# Tuning a minibinder against a bacterial pyrophosphokinase

The starting design is a 64-residue minibinder with four strands, modelled against bacterial 2-amino-4-hydroxy-6-hydroxymethyldihydropteridine pyrophosphokinase. Every structure and every effect on binding described here comes from computation, not experiment.

Target sequence: MGSNLGEPEVNLYRAHQALAGLDQITMGKCSPVYRTDPQDDRNQPWFANQVVQLYCAPRCTPLGLLRALLDIEKDMGRTRLRPQGPRLIDLDLLLFDGRCLQTPELILPHPRMTTRAFVLVPLRDIAPGLTFPDGRTVAVVLSGLSYTLEGRSIRQA

Starting design: MKDKDDYIIFIKIKPKKKKGDDYSELFKFEHDPEKNEITMEFAYYDKNGKELKSKTYKYKLKKK

Co-folded model of the target and the binder:
Amino acid sequence: MGSNLGEPEVNLYRAHQALAGLDQITMGKCSPVYRTDPQDDRNQPWFANQVVQLYCAPRCTPLGLLRALLDIEKDMGRTRLRPQGPRLIDLDLLLFDGRCLQTPELILPHPRMTTRAFVLVPLRDIAPGLTFPDGRTVAVVLSGLSYTLEGRSIRQA
Amino acid sequence: MKDKDDYIIFIKIKPKKKKGDDYSELFKFEHDPEKNEITMEFAYYDKNGKELKSKTYKYKLKKK
Repeated sequence: MGSNLGEPEVNLYRAHQALAGLDQITMGKCSPVYRTDPQDDRNQPWFANQVVQLYCAPRCTPLGLLRALLDIEKDMGRTRLRPQGPRLIDLDLLLFDGRCLQTPELILPHPRMTTRAFVLVPLRDIAPGLTFPDGRTVAVVLSGLSYTLEGRSIRQA
Repeated sequence: MKDKDDYIIFIKIKPKKKKGDDYSELFKFEHDPEKNEITMEFAYYDKNGKELKSKTYKYKLKKK
């Protein structure tokens, strides 16, 4: 059973299964998975990065979804008894339709997404026509970043 | 008629690798919403980067 915590195919499955199991949620488009180099973790070669669309019933609120995502991170990031290991998975809420939200708990669009190629590249794959509140498309924002993309590998200075 | 509220989320997964361990790489991910299935294709490498095999995984996602 210990191998399930380190196997990327199992962890990707578990994440998508947890999302698909959420009440009032239907899975939409899933981007290809892209890899990036680890920042400061020499024991890891890279991260798997993906953007996913979710369709939500009107009674599904942004804060309710945020809490569900945090619960999934918690359940996946720690083994039984909640050991103090590094997080296995990060789930970030990026966008809610075309709306802006600014509350103490949640800011949408996600405040750091426009500076991260590993978010914007997969986002472009599933939402190429998306515009940010300032009117720029994903492609325009991405063109302003210094990064390389080779196949499914992203490097950003 | 899908005028539902759309959310877009970002997933980052930290693949576990220890120094000197074999590792894997994902090169294909597909989602079939009609079958509620995901398909993933992985390549597996030894510690020196030599490809050992590739394998396709297909999972049915369980509805709540």

The binder's first strand lies between target strands, hydrogen-bonding through its backbone to the stretches A48 to C56 and L88 to D97. Its Y7, I8, I9, F10, I11 and I13 meet largely hydrophobic surroundings. The other strands cover the target helix bearing E9, L12, Y13 and H16, along with the nearby C30 and V33.

Each design mutates the running best, initially the starting design, and is compared with it.

## Design 1: I9L and Y59Q

I9, in the first strand, nestles among target L19, V52, L54, L69 and L93. Y59, in the fourth, rests against target Y13. With I9L and Y59Q, is the binder predicted to attach better than before?

Result: No, it is predicted to attach less well, and both mutations are dropped. The model cannot place this binder reliably, so its contacts are unknown. Leucine favors strands less than isoleucine does, and glutamine gives up an aromatic ring; either could be responsible.

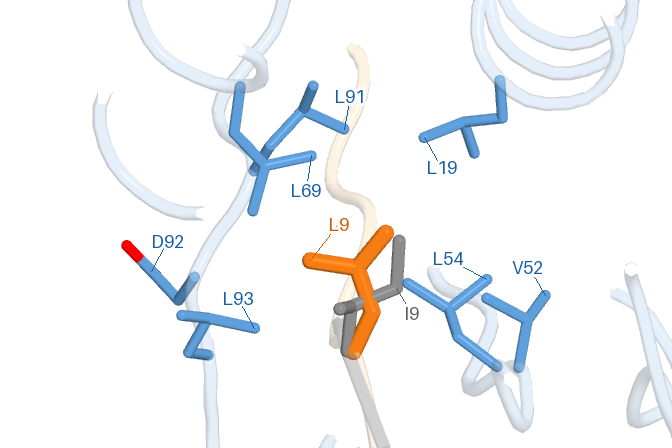
I9L among target L19, V52, L54, L69 and L93, with the old side chain gray, the new one orange and target residues blue. Each close-up shows one of several predicted models, with close polar atoms joined by dashes; only those that persist from model to model count as bonds in the text.

## Design 2: F42A

F42, in the third strand, presses against target P8 and E9. Does F42A disrupt the predicted association?

Result: No, modelled association is promoted, and this design becomes the running best. A42 makes no lasting contact itself, but binder S24 now hydrogen-bonds to target E9, L26 reaches E9 and F29 reaches target L12, while E25 loses some contact with target R35. Removing the bulky ring may let the second strand settle against the helix.

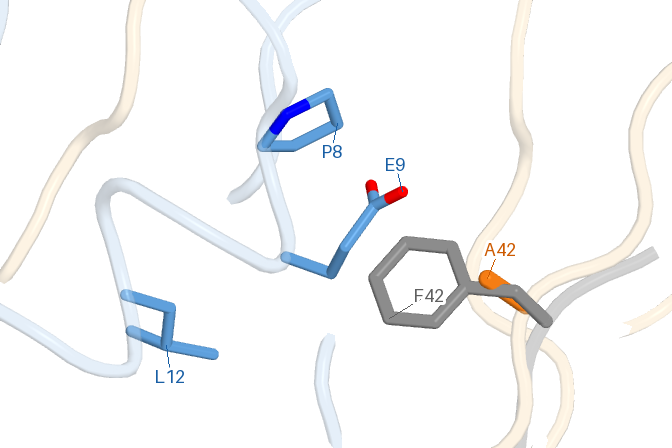
F42A beside target P8, E9 and L12.

## Design 3: I11F and Y59F

I11, in the first strand, fits against target V52, I89 and L91. Y59 touches target Y13 and now hydrogen-bonds to H16. True or false: I11F with Y59F strengthens predicted binding.

Result: False; predicted binding gets far weaker, and the pair is dropped. No trustworthy pose emerges. A ring may overfill the space around position 11, but this design cannot separate that from the loss of the Y59 hydroxyl.

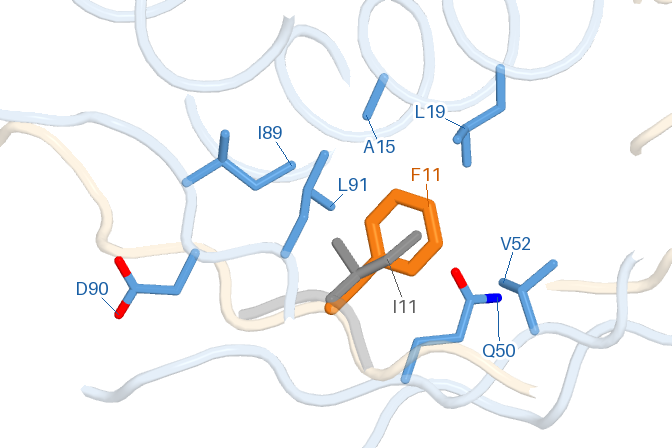
I11F near target A15, L19, V52, I89 and L91.

## Design 4: K17G

K17 sits in the loop after the first strand, without a persistent target contact. Does K17G help or harm predicted binding?

Result: Neither, really, so K17 stays. Glycine only grazes target L5, G6 and P8. The lysine apparently contributes little that could be lost.

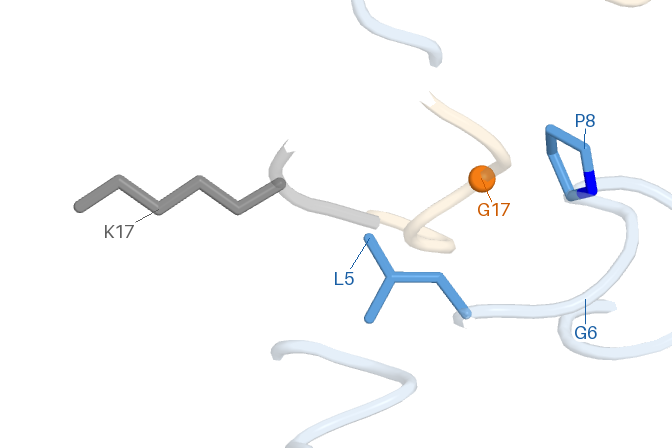
K17G near target L5, G6 and P8, with the old binder laid onto the new pose.

## Design 5: K60R

K60, in the fourth strand, hydrogen-bonds to target Q17 through its backbone. Does K60R sacrifice predicted binding strength?

Result: No, modelled strength is preserved, though without a gain the running best stands. R60 makes the same bond, as expected for an interaction that does not use the side chain.

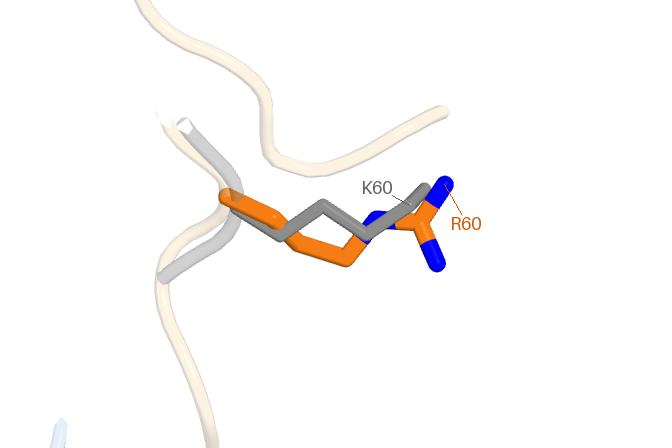
K60R, with no target residue close enough to be drawn.

## Design 6: K62R

K62, in the binder's tail, also makes a backbone hydrogen bond to target Q17. After K62R, is the binder expected to attach better?

Result: No, it is expected to attach about as before, and K62 stays. The bond survives, while small contacts come and go elsewhere. Arginine keeps the charge and seems to add nothing useful.

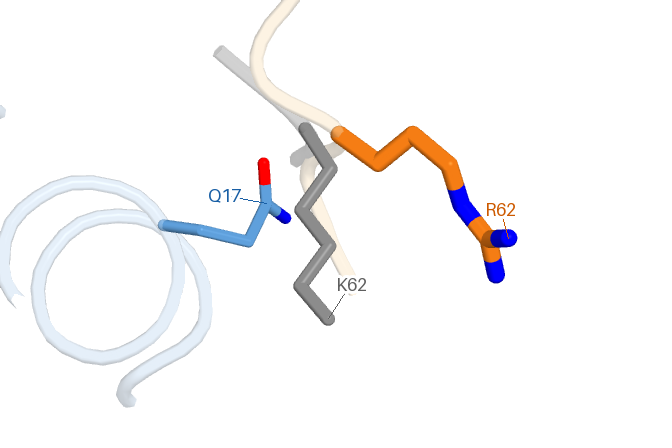
K62R beside target Q17.

## Design 7: K12R

K12, in the first strand, lies against target F47 and pairs its backbone with D90. Does K12R disrupt the modelled association?

Result: No, predicted association is unaffected, and the mutation is not kept. R12 pairs with target D92 instead, forms a salt bridge to it, hydrogen-bonds to N49 and touches L94 and F118. It also approaches the positive target R116. That repulsion and the loss of the old contacts may cancel the gains.

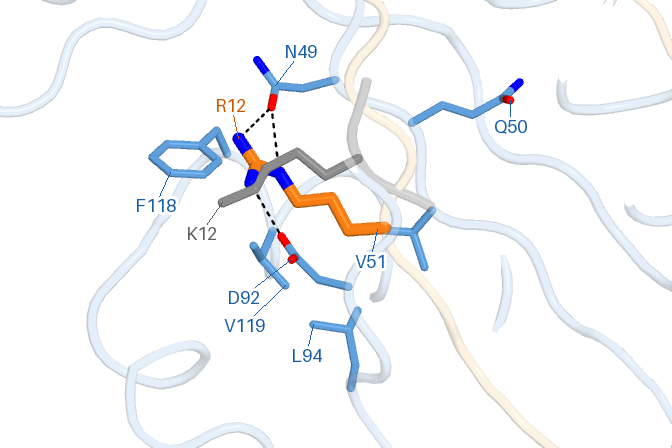
K12R near target N49, D92, L94 and F118, with the old binder laid onto the new pose.

## Design 8: D5Y and Y44M

D5 begins the first strand, pairing with target C56 and touching F96, close to the similarly charged D97. Y44, in the third strand, hydrogen-bonds to target E9. True or false: D5Y with Y44M strengthens predicted binding.

Result: False; predicted binding is essentially unchanged, and neither is kept. Y5 retains the pairing, removes the like charge and reaches target P58, whereas M44 loses touch with the target. A gain may offset a loss, or both changes may matter little.

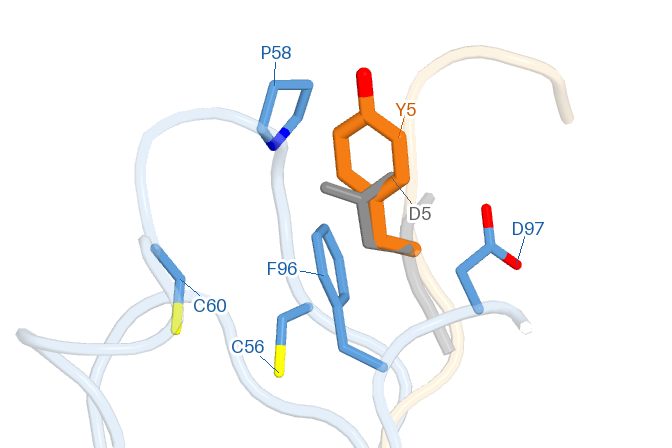
D5Y near target C56, P58, F96 and D97.

## Design 9: K17H

The loop residue K17 still has no regular partner on the target. Does K17H help or harm predicted binding?

Result: Neither, so the running best stands. H17 leans on target P45 and W46 and hydrogen-bonds to the W46 backbone. With glycine and histidine both neutral, this position seems to have little influence, even when it makes contacts.

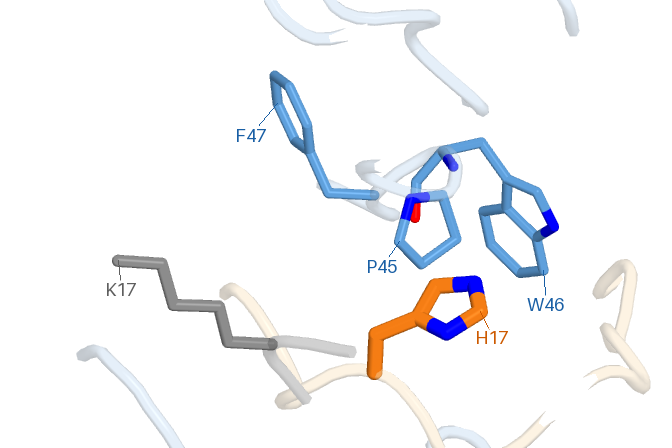
K17H beside target P45, W46 and F47, with the old binder laid onto the new pose.

## Design 10: K4R

K4, just before the first strand, now hydrogen-bonds to target T26 and touches Y55 and C56. Does K4R sacrifice predicted binding strength?

Result: No, predicted strength improves, and K4R joins F42A in the running best. R4 keeps only the Y55 contact, and binder S24 gains a hydrogen bond to target E7. Arginine's flat guanidinium group can lie well against an aromatic ring, but the contacts do not clearly explain the gain.

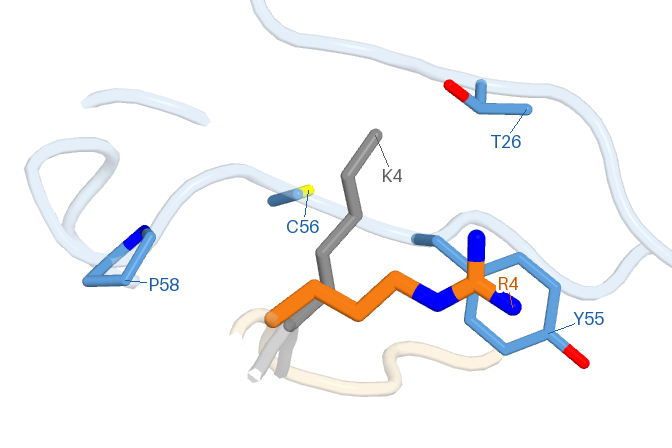
K4R near target T26, Y55, C56 and P58.

## Design 11: L26V and K28G

In the second strand, L26 touches target E9, L12 and V33, while K28 makes no sustained contact. With L26V and K28G, is the binder predicted to attach better?

Result: Yes, it is predicted to attach better, and both enter the running best. V26 keeps those partners and adds target P8; G28 stays clear of the target. Binder K63 gains hydrogen bonds to the target backbone at A20 and L22, while F29 leaves target L12. Compact, strand-favoring valine may fit better, or glycine may let the strand adjust; the credit cannot be divided.

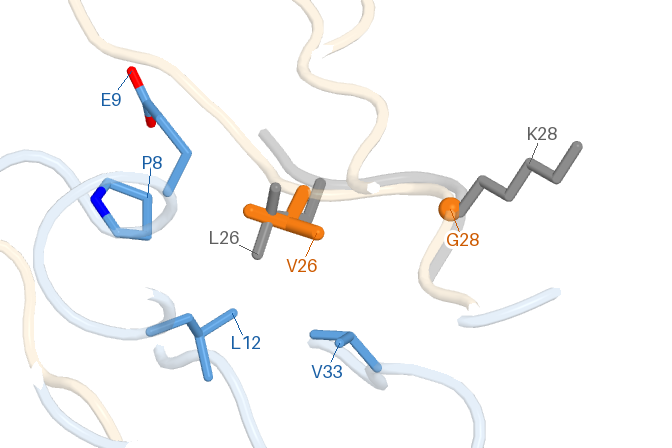
L26V and K28G, shown with target P8, E9, L12 and V33.

## Design 12: A42L

In the running best, A42 touches target E9. Does A42L disrupt the predicted association?

Result: Yes, modelled association is disrupted, so alanine stays. L42 still touches E9, but binder V26 no longer does. Both leucine and phenylalanine fare worse than alanine here, suggesting that bulk keeps the neighboring strand from the helix.

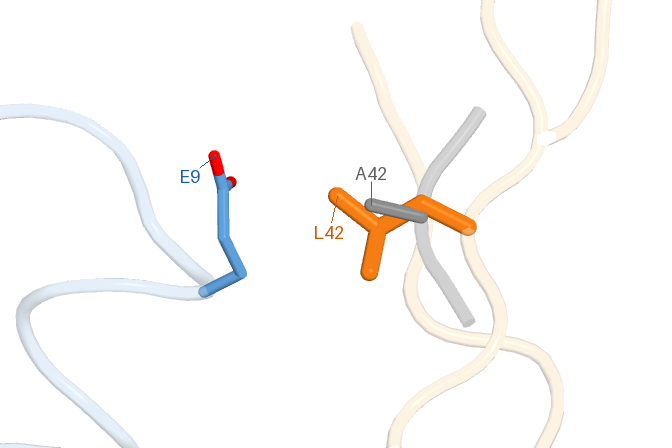
A42L beside target E9.

## Design 13: K18R

K18, in the loop after the first strand, just brushes target P45. True or false: K18R strengthens predicted binding.

Result: False; predicted binding is essentially unchanged, and K18 stays. R18 finds no stable partner, and binder K16 slips from target L88. These peripheral contacts appear to count for little.

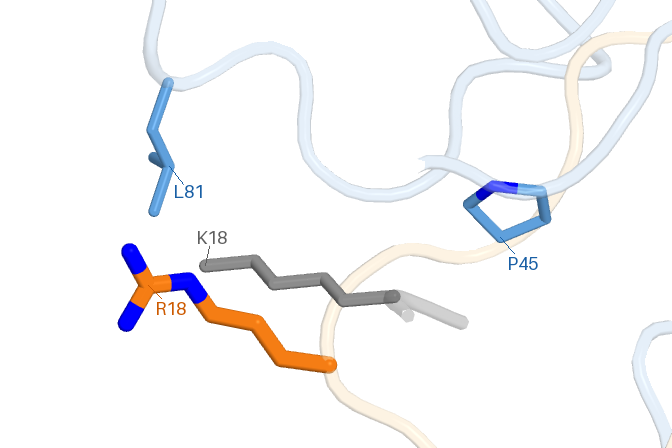
K18R near target P45 and L81.

## Design 14: F29W

F29, in the second strand, sits among target H16, C30, V33 and Q50. Does F29W help or harm predicted binding?

Result: Neither, really, and F29 stays. W29 keeps those partners and adds target L12, but binder I38 and M40 lose contact with target H16 and L12, respectively. The larger ring seems to take over surface its neighbors already covered.

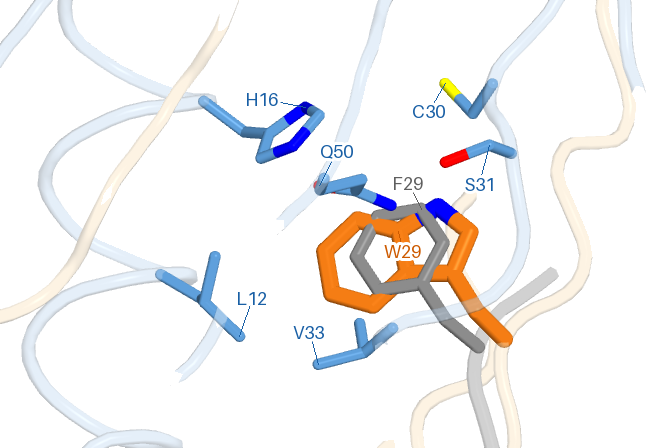
F29W among target L12, H16, C30, V33 and Q50.

## Design 15: K62T

K62 still holds target Q17 through its backbone. Does K62T sacrifice predicted binding strength?

Result: No, predicted strength is preserved, and the running best is unchanged. T62 keeps the bond. Lysine, arginine and threonine perform alike, so neither length nor charge seems important here.

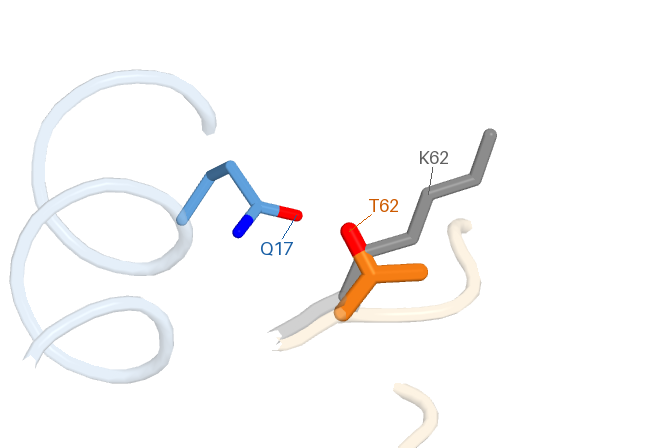
K62T beside target Q17.

## Design 16: P15F

P15, just past the first strand, rests against target P45, W46 and F47. After P15F, is the binder expected to attach better?

Result: No, it is expected to attach less well, so proline stays. F15 instead contacts target P8, N11, L12 and I89 and pairs with A48, a role that I13 plays in the running best. The pose shifts, and at the strand's other end Y7 replaces D5 in pairing with target C56. The ring may be pulling the strand out of its preferred register.

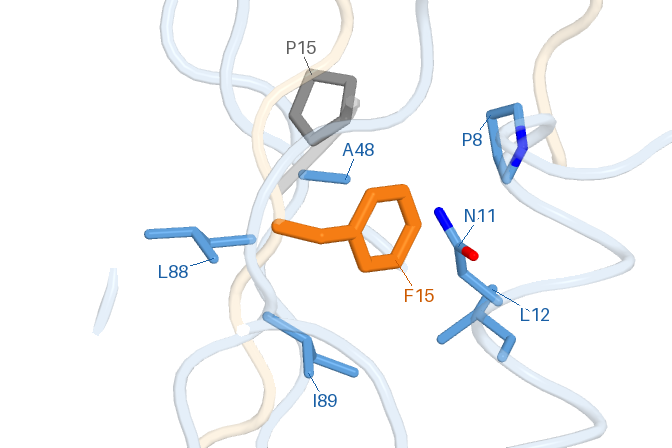
P15F near target P8, N11, L12, A48 and I89, with the old binder laid onto the new pose.

## Design 17: Y59F

Y59, in the fourth strand, lies against target Y13. Does Y59F alone disrupt the predicted association?

Result: No, modelled association is unaffected, and Y59 stays. F59 keeps the Y13 contact, so the hydroxyl appears dispensable. This points to I11F as the likelier cause of the large loss in design 3, although the running best has changed since then.

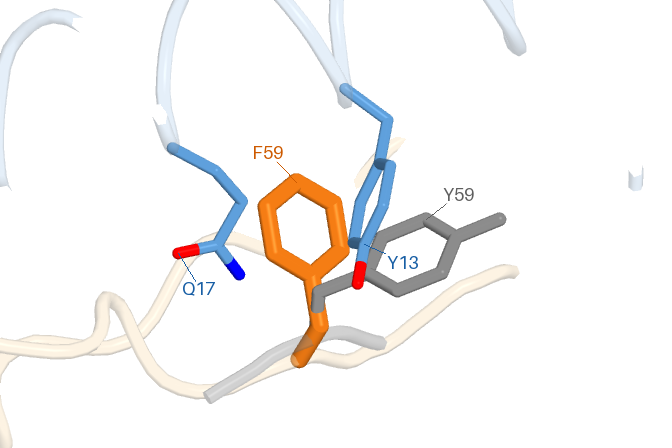
Y59F near target Y13 and Q17.

## Design 18: F29I

The F29 ring spans target H16, C30, V33 and Q50. True or false: F29I strengthens predicted binding.

Result: False; predicted binding gets far weaker, and the mutation is dropped. I29 touches only target L12 and H16. Binder V26 also loses target V33, and H31 loses its hydrogen bond to the target G28 backbone. Since tryptophan is tolerated, the site probably needs a broad aromatic ring; being hydrophobic is not enough.

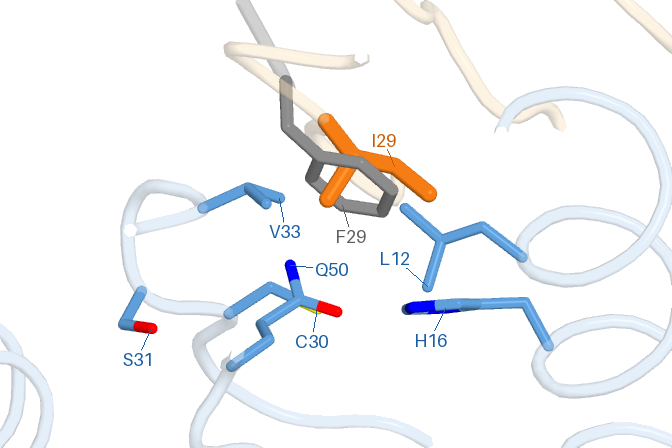
F29I near target L12, H16, C30, V33 and Q50.

## Design 19: K16R

K16, in the loop after the first strand, touches target G6 and L88. Does K16R help or harm predicted binding?

Result: Neither, and K16 stays. R16 retains L88 but loses G6, a contact that seems to matter little.

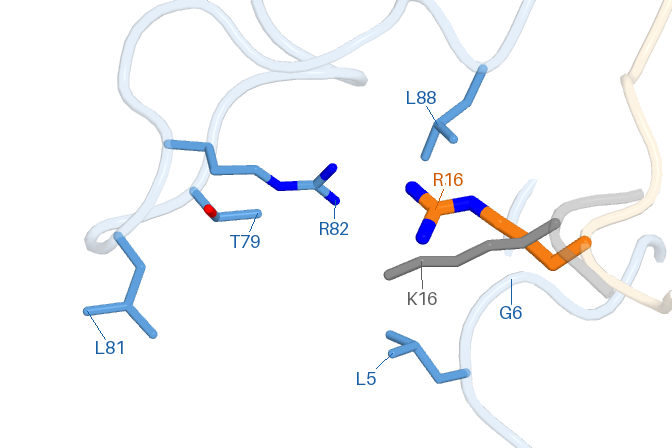
K16R near target L5, G6, R82 and L88.

## The best design and what the target wants

The best overall is design 11, carrying K4R, L26V, K28G and F42A. Its predicted binding is far better than the starting design's, and its interface is modelled with confidence.

Final design: MKDRDDYIIFIKIKPKKKKGDDYSEVFGFEHDPEKNEITMEAAYYDKNGKELKSKTYKYKLKKK

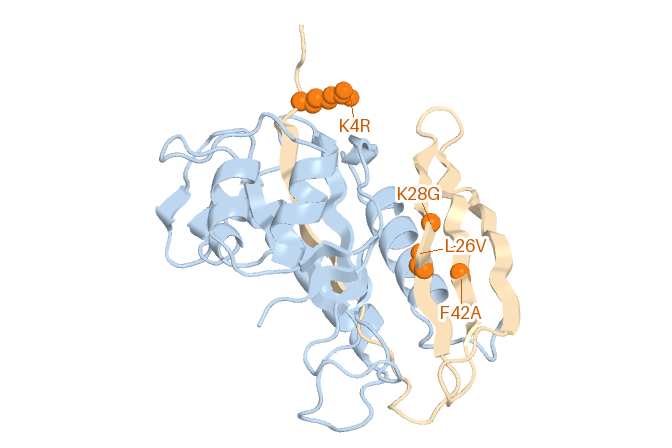
The final complex, with the target pale blue, the binder pale orange and side chains that differ from the start as orange spheres.

The predictions favor a first strand that pairs with the target on both edges and presents hydrophobic side chains at binder positions 7 to 11 and 13. Isoleucine is the safer choice at 9 and 11, though each was replaced only alongside another mutation. Proline at 15 is favored over phenylalanine, which shifts the pairing.

Against the target helix, the predictions favor an aromatic ring at binder position 29 and a small residue at 42; avoid isoleucine at the former and bulk at the latter. V26 and G28 are favored as a pair, and either tyrosine or phenylalanine serves at 59. Arginine is preferred to lysine at 4, beside target Y55.

The substitutions tried at binder positions 12, 16, 17, 18, 60 and 62 leave predicted binding about the same, even when they add hydrogen bonds or a salt bridge. In these models, the target appears to reward a well-seated sheet more than extra contacts at its margins.